Designing a minibinder against an archaeal RNA 2',3'-cyclic phosphodiesterase

The target was the RNA 2',3'-cyclic phosphodiesterase of Caldiarchaeum subterraneum, possibly a single domain of the full protein. The site lay across several of its strands and the neighboring loops.

Target sequence: MVRAFYAVDIRDEQTVKNLLAIQNELLRAAGEGLKPVEPENLHITLLFLGELDDSQVSEAEKALQSIEAKPFEIGMNGVGYFPGGGRVNVIWVGVKEGADNLADVHNQLRKRLPRIRVEEQRFIPHLTICRVKYLRNRGPLLEAINRNSNTFFGRQLVTRIVLKKSVLTSSGPVYSDLAVKNL

Starting binder, 65 residues: MSKRELLKKLARELPPDFIDEDDIDDIETDEEYEFLLEVYEKSKGKTLFEAFEIYDKLYKKYFGV

This is the structural model for those sequences.
């Protein structure tokens, strides 16, 4: 069984630098308890598949290769958090430019997986930048998030969609690539 | 199978970035276990956004905040 998902990796050099800078601003505001996502793990999840057997992995690879899309720009814009109402478990950066292109790829993938049960979902593209392990300075952290609710972090031309493997460890998830579609 | 082992097994069916193994290892009370168990069962097949909506609703149910 392989825990798998489709993603766009965020690798634009300036965008990554801006994301690391905002991570540091958030860390300073919270003081402790944040776990920033490492730069090599920055990604936007397109579709989570769960646990797949070898046959289902092969199906997922075929669906990946069947995507019909040209390269498109995405813009990383605005800091938000889940779940909301002052409870902060995940801090993310949103997508404004190219959000519809990401949704189209998500829908293509979902519809092309006949043996993998994937229900219709409300797809909201986002880039996780920190997880919150615990929170002692909620007020300052929320202020930092709100200050950056419209900040632009950068742009990237999406030229690759990736099928990734996820392994959960005590140190966090470890990702590797199972297959790639070049657009 | 222990309570933690059951939750870790269920977590394999949940979206990335939702809950990691550290969250499971930090459980101290039966109420925390029952909360996470219900969250995990209801979040199967959900997006990260949907899973955190469920988390928030159940958190209020279990802990009154």
């Amino acid at each position: 069984m392989v825990r798998a998902f489709y993603a766009v990796d965020i690798r634009d050099e300036q965008t990554v630098k801006n994301l690391l800078a905002i991570q540091n601003e958030l860390l300073r505001a919270a003081g402790e308890g944040l776990k920033p996502v490492e730069p090599e793990n920055l990604h936007i999840t397109l579709l989570f598949l769960g646990e797949l057997d070898d046959s289902q992995v092969s199906e997922a690879e075929k669906a990946l290769q069947s995507i019909e899309a040209k390269p498109f720009e995405i813009g990383m814009n605005g800091v938000g958090y889940f779940p909301g109402g002052g409870r902060v478990n995940v801090i993310w950066v949103g997508v404004k430019e190219g959000a519809d292109n990401l949704a189209d790829v998500h829908n293509q993938l979902r519809k092309r997986l006949p043996r993998i049960r994937v229900e219709e979902q409300r797809f909201i593209p986002h880039l996780t930048i920190c997880r919150v392990k615990y929170l002692r300075n909620r007020g300052p952290l929320l202020e930092a998030i709100n200050r950056n609710s419209n900040t632009f972090f950068g742009r990237q031309l999406v030229t690759r969609i990736v099928l990734k493997k996820s392994v959960l460890t005590s140190s966090g998830p470890v990702y590797s690539d199972l297959a790639v579609k070049n657009l | 199978m222990s309570k933690r082992e059951l939750l870790k097994k269920l977590a394999r069916e949940l979206p990335p970035d939702f809950i990691d193994e550290d969250d499971i290892d930090d459980i101290e009370t039966d109420e925390e276990y029952e909360f996470l168990l219900e969250v995990y069962e209801k979040s199967k097949g959900k997006t990260l956004f949907e899973a955190f909506e469920i988390y928030d609703k159940l958190y209020k149910k279990y802990f009154g905040v």

All structures here were computed, so every effect on binding is a prediction and not a measurement. Each mutant was built on the running best and compared with it.

The first mutant carried F52W, in the binder's fourth helix. The starting design had no reliable pose, so F52 had no known partners. The edit was expected to help, and it became the running best. W52 lay against target F82, P83, N89 and V90, where the broader indole ring probably gave a largely nonpolar patch more surface to hold.

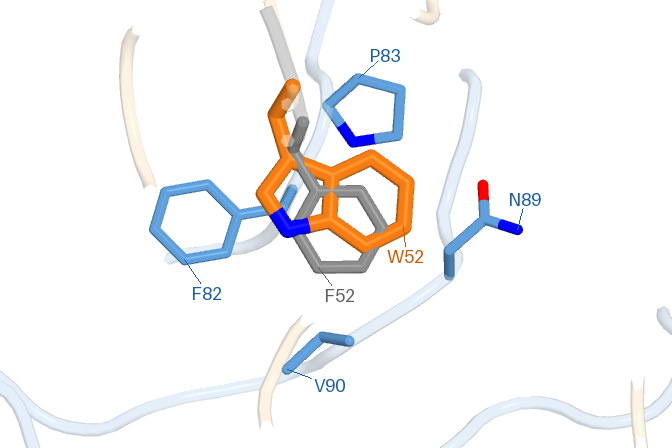
F52W near target F82, P83, N89 and V90, with the old side chain gray, the new one orange and target residues blue. Only one of the repeated predictions is pictured each time, with dashes for its possible hydrogen bonds; the text follows the consensus of the predictions, so the two can differ.

Y59E, farther along that helix, replaced a tyrosine that rested on target R87. This was expected to hurt and was dropped. The mutant could not be placed with confidence. Glutamate can pair with arginine, but this design may still have depended on the ring's packing.

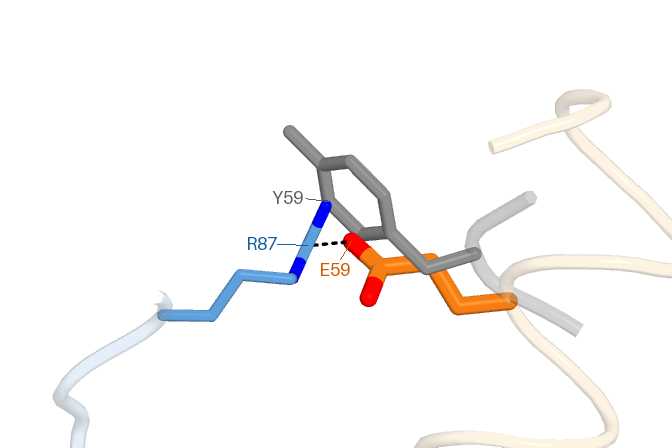
Y59E beside target R87.

E13Q, E21H and L48F came together. Binder E13, in the first helix, grazed target F48; E21, in the second, lay on target L168; and L48, in the fourth, touched target F82. The set was expected to help greatly and was kept. Q13 hydrogen-bonded to target E51, H21 stayed on L168, and the binder's new F48 reached target F82, V90, W92 and H126. Binder D20 and D23 lost salt bridges to target K133, while D20 gained one to K35. Better filling of an aromatic patch was a plausible reason, though no edit was tested alone.

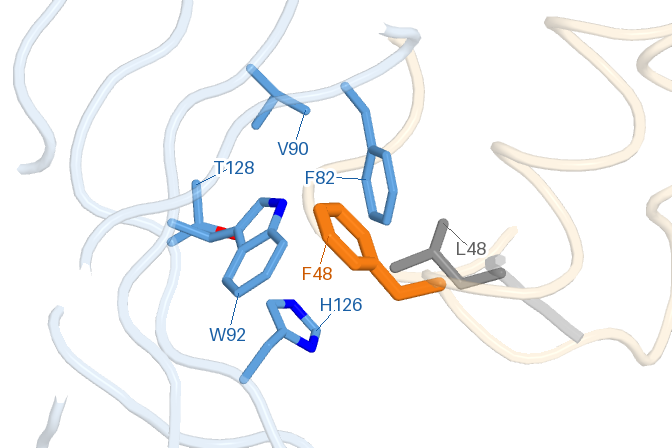
L48F among target F82, V90, W92, H126 and T128.

The next mutant combined Q13I, D17N and F48A. Binder Q13 had bonded to target E51, the loop residue D17 had touched target T128 and hydrogen-bonded to Y175, and binder F48 had occupied the aromatic patch. Together the edits were expected to hurt badly and were discarded. No dependable pose remained. Losing the ring was a likely cause, but a hydrogen-bonding group and a charge went with it.

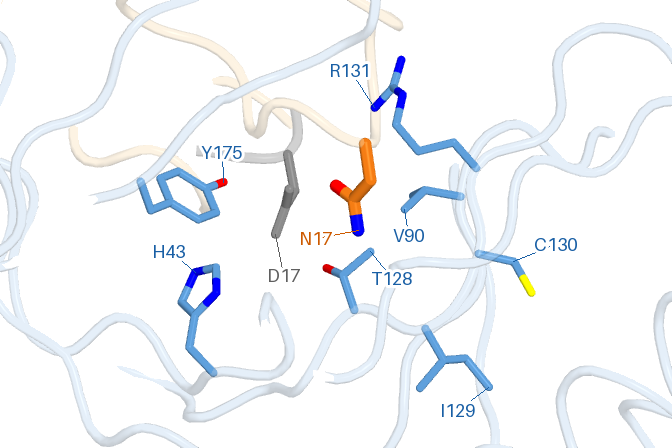
D17N, laid onto the earlier design's pose, near target H43, T128, R131 and Y175.

A11L enlarged a first-helix alanine that only brushed target R3 and L168. It was expected to hurt considerably and was not kept. The binder shifted, L11 found no stable partner, and binder R12 lost its hold on target R3 and E51. The leucine may not have fitted the pose as it then stood.

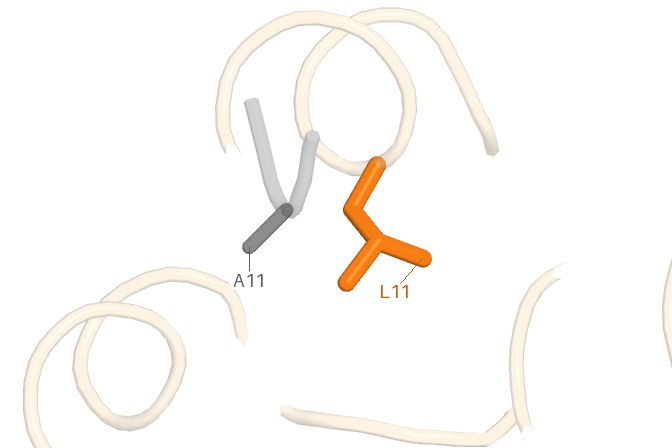
A11L, with no target residue near enough to draw.

D20E, E41K and T47S followed. In the binder's loops, D20 formed salt bridges with target K35 and R131, and T47 lay on target Q121; E41, in the third helix, had no lasting contact. This trio was expected to help and became the running best. E20 packed on R131, S47 stayed on Q121 and added a hydrogen bond to the target's R122 backbone, and K41 remained uninvolved. Binder D22 gained bonds to target R131 and K133, and D26 to K133. Better pairing of charges may have contributed, but credit could not be divided.

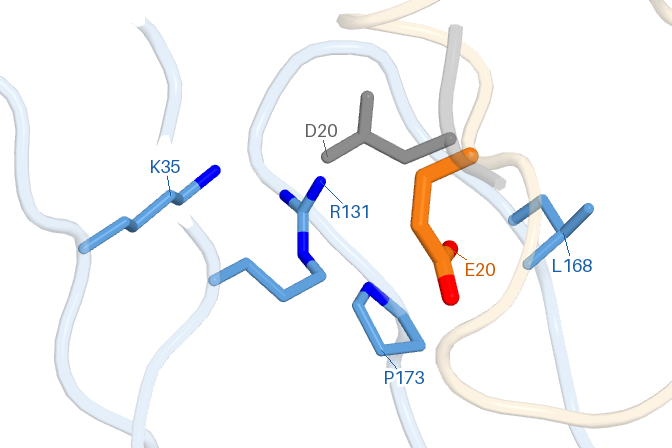
D20E near target K35, R131, L168 and P173.

Another mutant carried D22Y, F49N and D56E. Binder D22, in the second helix, paired with target K35, R131 and K133. In the fourth helix, F49 packed against target F82, W92, I124 and H126, while D56 touched P83 and paired with R87. The combination was expected to hurt severely, so the running best stood. Y22 lay on target V132 and K133 without salt bridges, N49 kept only F82 and I124, and E56 moved to target G84. Charge pairing and aromatic packing both suffered, and either could have accounted for the loss.

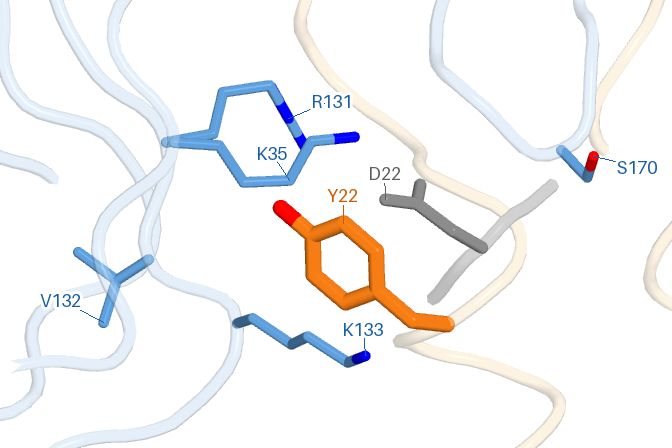
D22Y near target K35, R131, V132 and K133.

D23Y removed a second-helix salt bridge to target R131. This edit was expected to hurt and was set aside. Y23 made only glancing contact with target N89, and binder D22 also lost R131, although D17 and E20 picked it up. A neutral ring apparently suited this basic surface less well than a carboxylate.

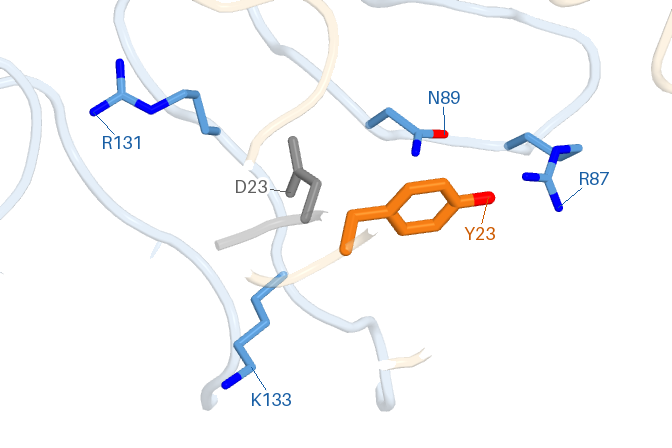
D23Y near target R87, N89, R131 and K133.

P16L changed a binder loop proline that sat on target F5 and F48. The substitution was expected to hurt a great deal and was rejected. L16 touched the same rings, but binder D22 and D23 gave up target R131 to D17 and E20, and Q13 lost target E51. Proline's rigidity had probably held the loop and nearby acids in position.

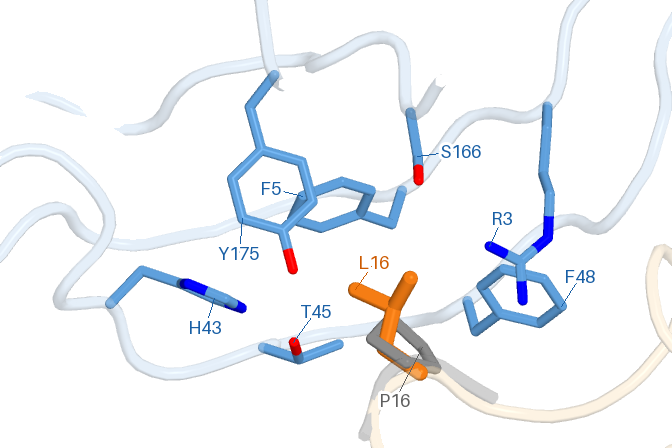
P16L near target F5 and F48.

Y59E was then tried on the current running best, where the tyrosine still rested on target R87. This time it was expected to help, and it was carried forward. E59 formed a salt bridge with R87 and binder V65 packed on the same arginine, though Q13 let go of target E51. Perhaps trading packing for charge paid only once the rest of the interface was secure.

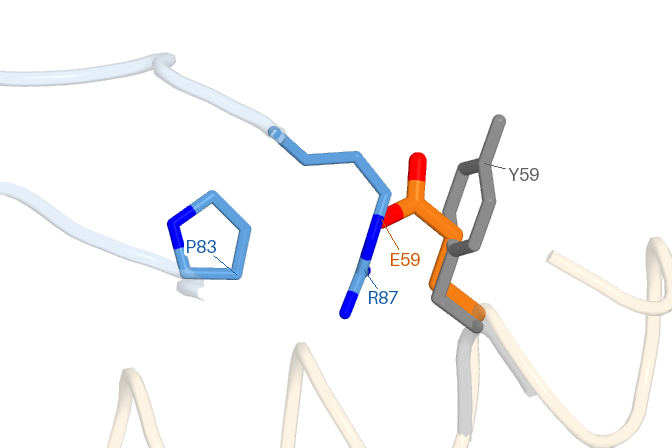
Y59E near target P83 and R87.

S43A altered a third-helix serine with no consistent target contact. It was expected to make little difference and was not adopted. A43 likewise had no partner, which fitted a position outside the interface.

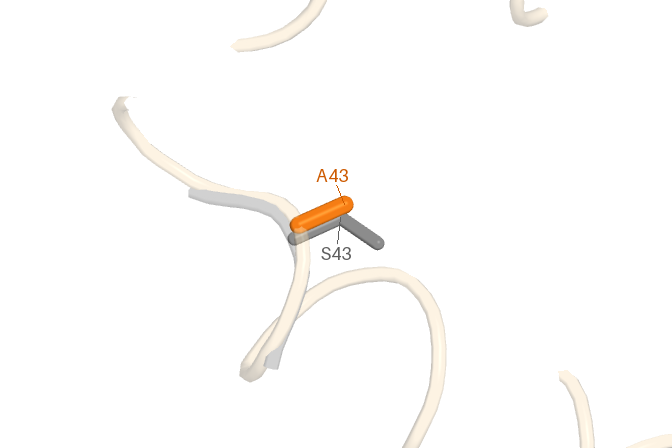
S43A, with no target residue within drawing range.

A11L was also revisited, the alanine again just skimming target R3 and L168. Here binding was expected to stay about the same, and the alanine was retained. L11 packed on L168. The interface seemed now to tolerate the leucine without benefiting from it.

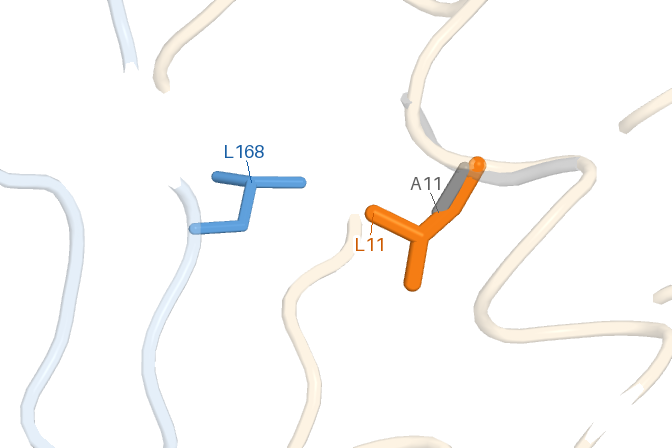
A11L beside target L168.

Y40F took the hydroxyl off a third-helix tyrosine that had no steady partner on the target. The change was expected to help and entered the running best. F40 had no such partner either, so the contacts did not explain the gain.

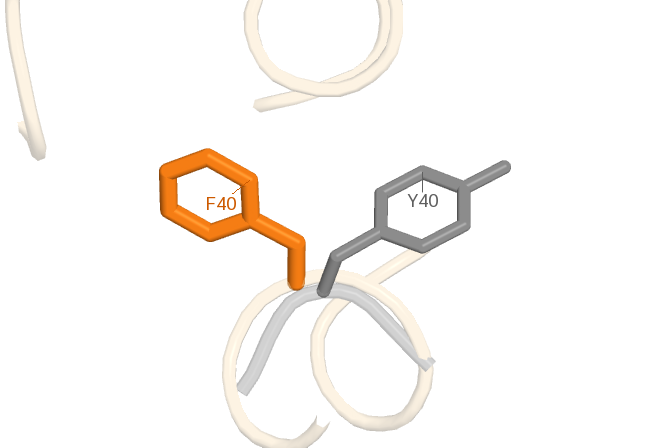
Y40F, with no target residue close enough to show.

L14F, P16F and D23Q were made together. The binder's L14 backbone hydrogen-bonded to target R3, P16 sat on target F5 and F48, and D23 paired with target R131 and K133. These edits were expected to hurt heavily and were abandoned. The mutant had no trustworthy pose. The cause was not isolated, though the result agreed with the earlier losses on replacing P16 or D23.

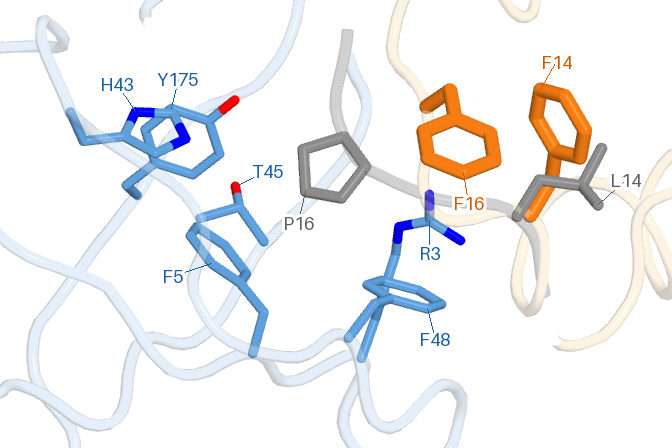
P16F and L14F near target R3, F5 and F48.

E59D shortened the binder acid paired with target R87. It was expected to hurt, and the glutamate stayed. D59 kept the salt bridge, but binder V65 no longer packed on R87, suggesting that side-chain length mattered as well as charge.

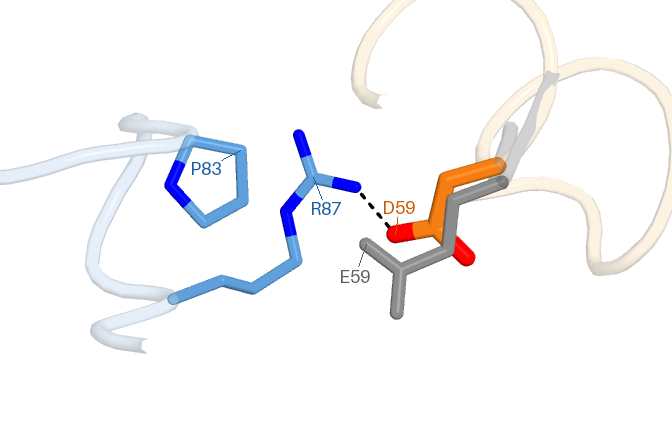
E59D near target P83 and R87.

The best design overall was the Y40F mutant, which carried F52W, E13Q, E21H, L48F, D20E, E41K, T47S, Y59E and Y40F. It had a confident modeled interface and was predicted to bind far better than the start.

Final sequence: MSKRELLKKLARQLPPDFIEHDDIDDIETDEEYEFLLEVFKKSKGKSFFEAWEIYDKLEKKYFGV

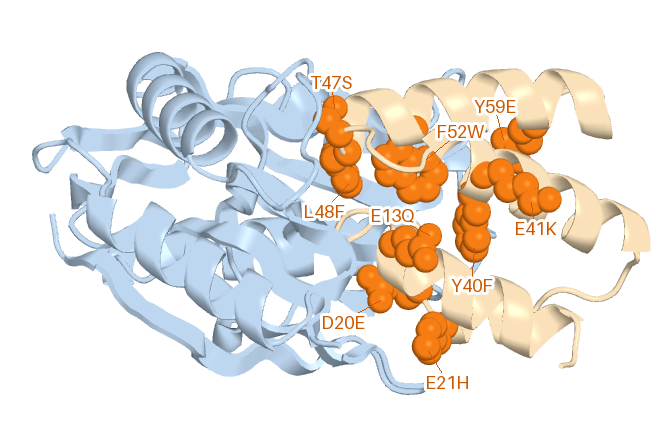
The final complex, with the target pale blue, the binder pale orange and side chains that differ from the start as orange spheres.

For this target, the predictions favored large aromatic side chains at binder positions 48, 49 and 52, covering the patch around target F82, V90, W92 and H126. They favored acids at binder 22, 23 and 26 facing target K35, R131 and K133, with aspartate at 56 and, once the interface was established, glutamate at 59 facing target R87. Proline was preferred at binder 16, on target F5 and F48, near where binder R12 and L14 held target R3 and binder D17 bonded to target T128. Binder S47, E50 and E53 engaged target R122, and phenylalanine was preferred at binder 40 for no clear reason. The predictions argued against replacing the proline, neutralizing the second-helix acids, shrinking the aromatic residues or shortening E59, although the evidence at positions 22, 48 and 49 came only from combined edits.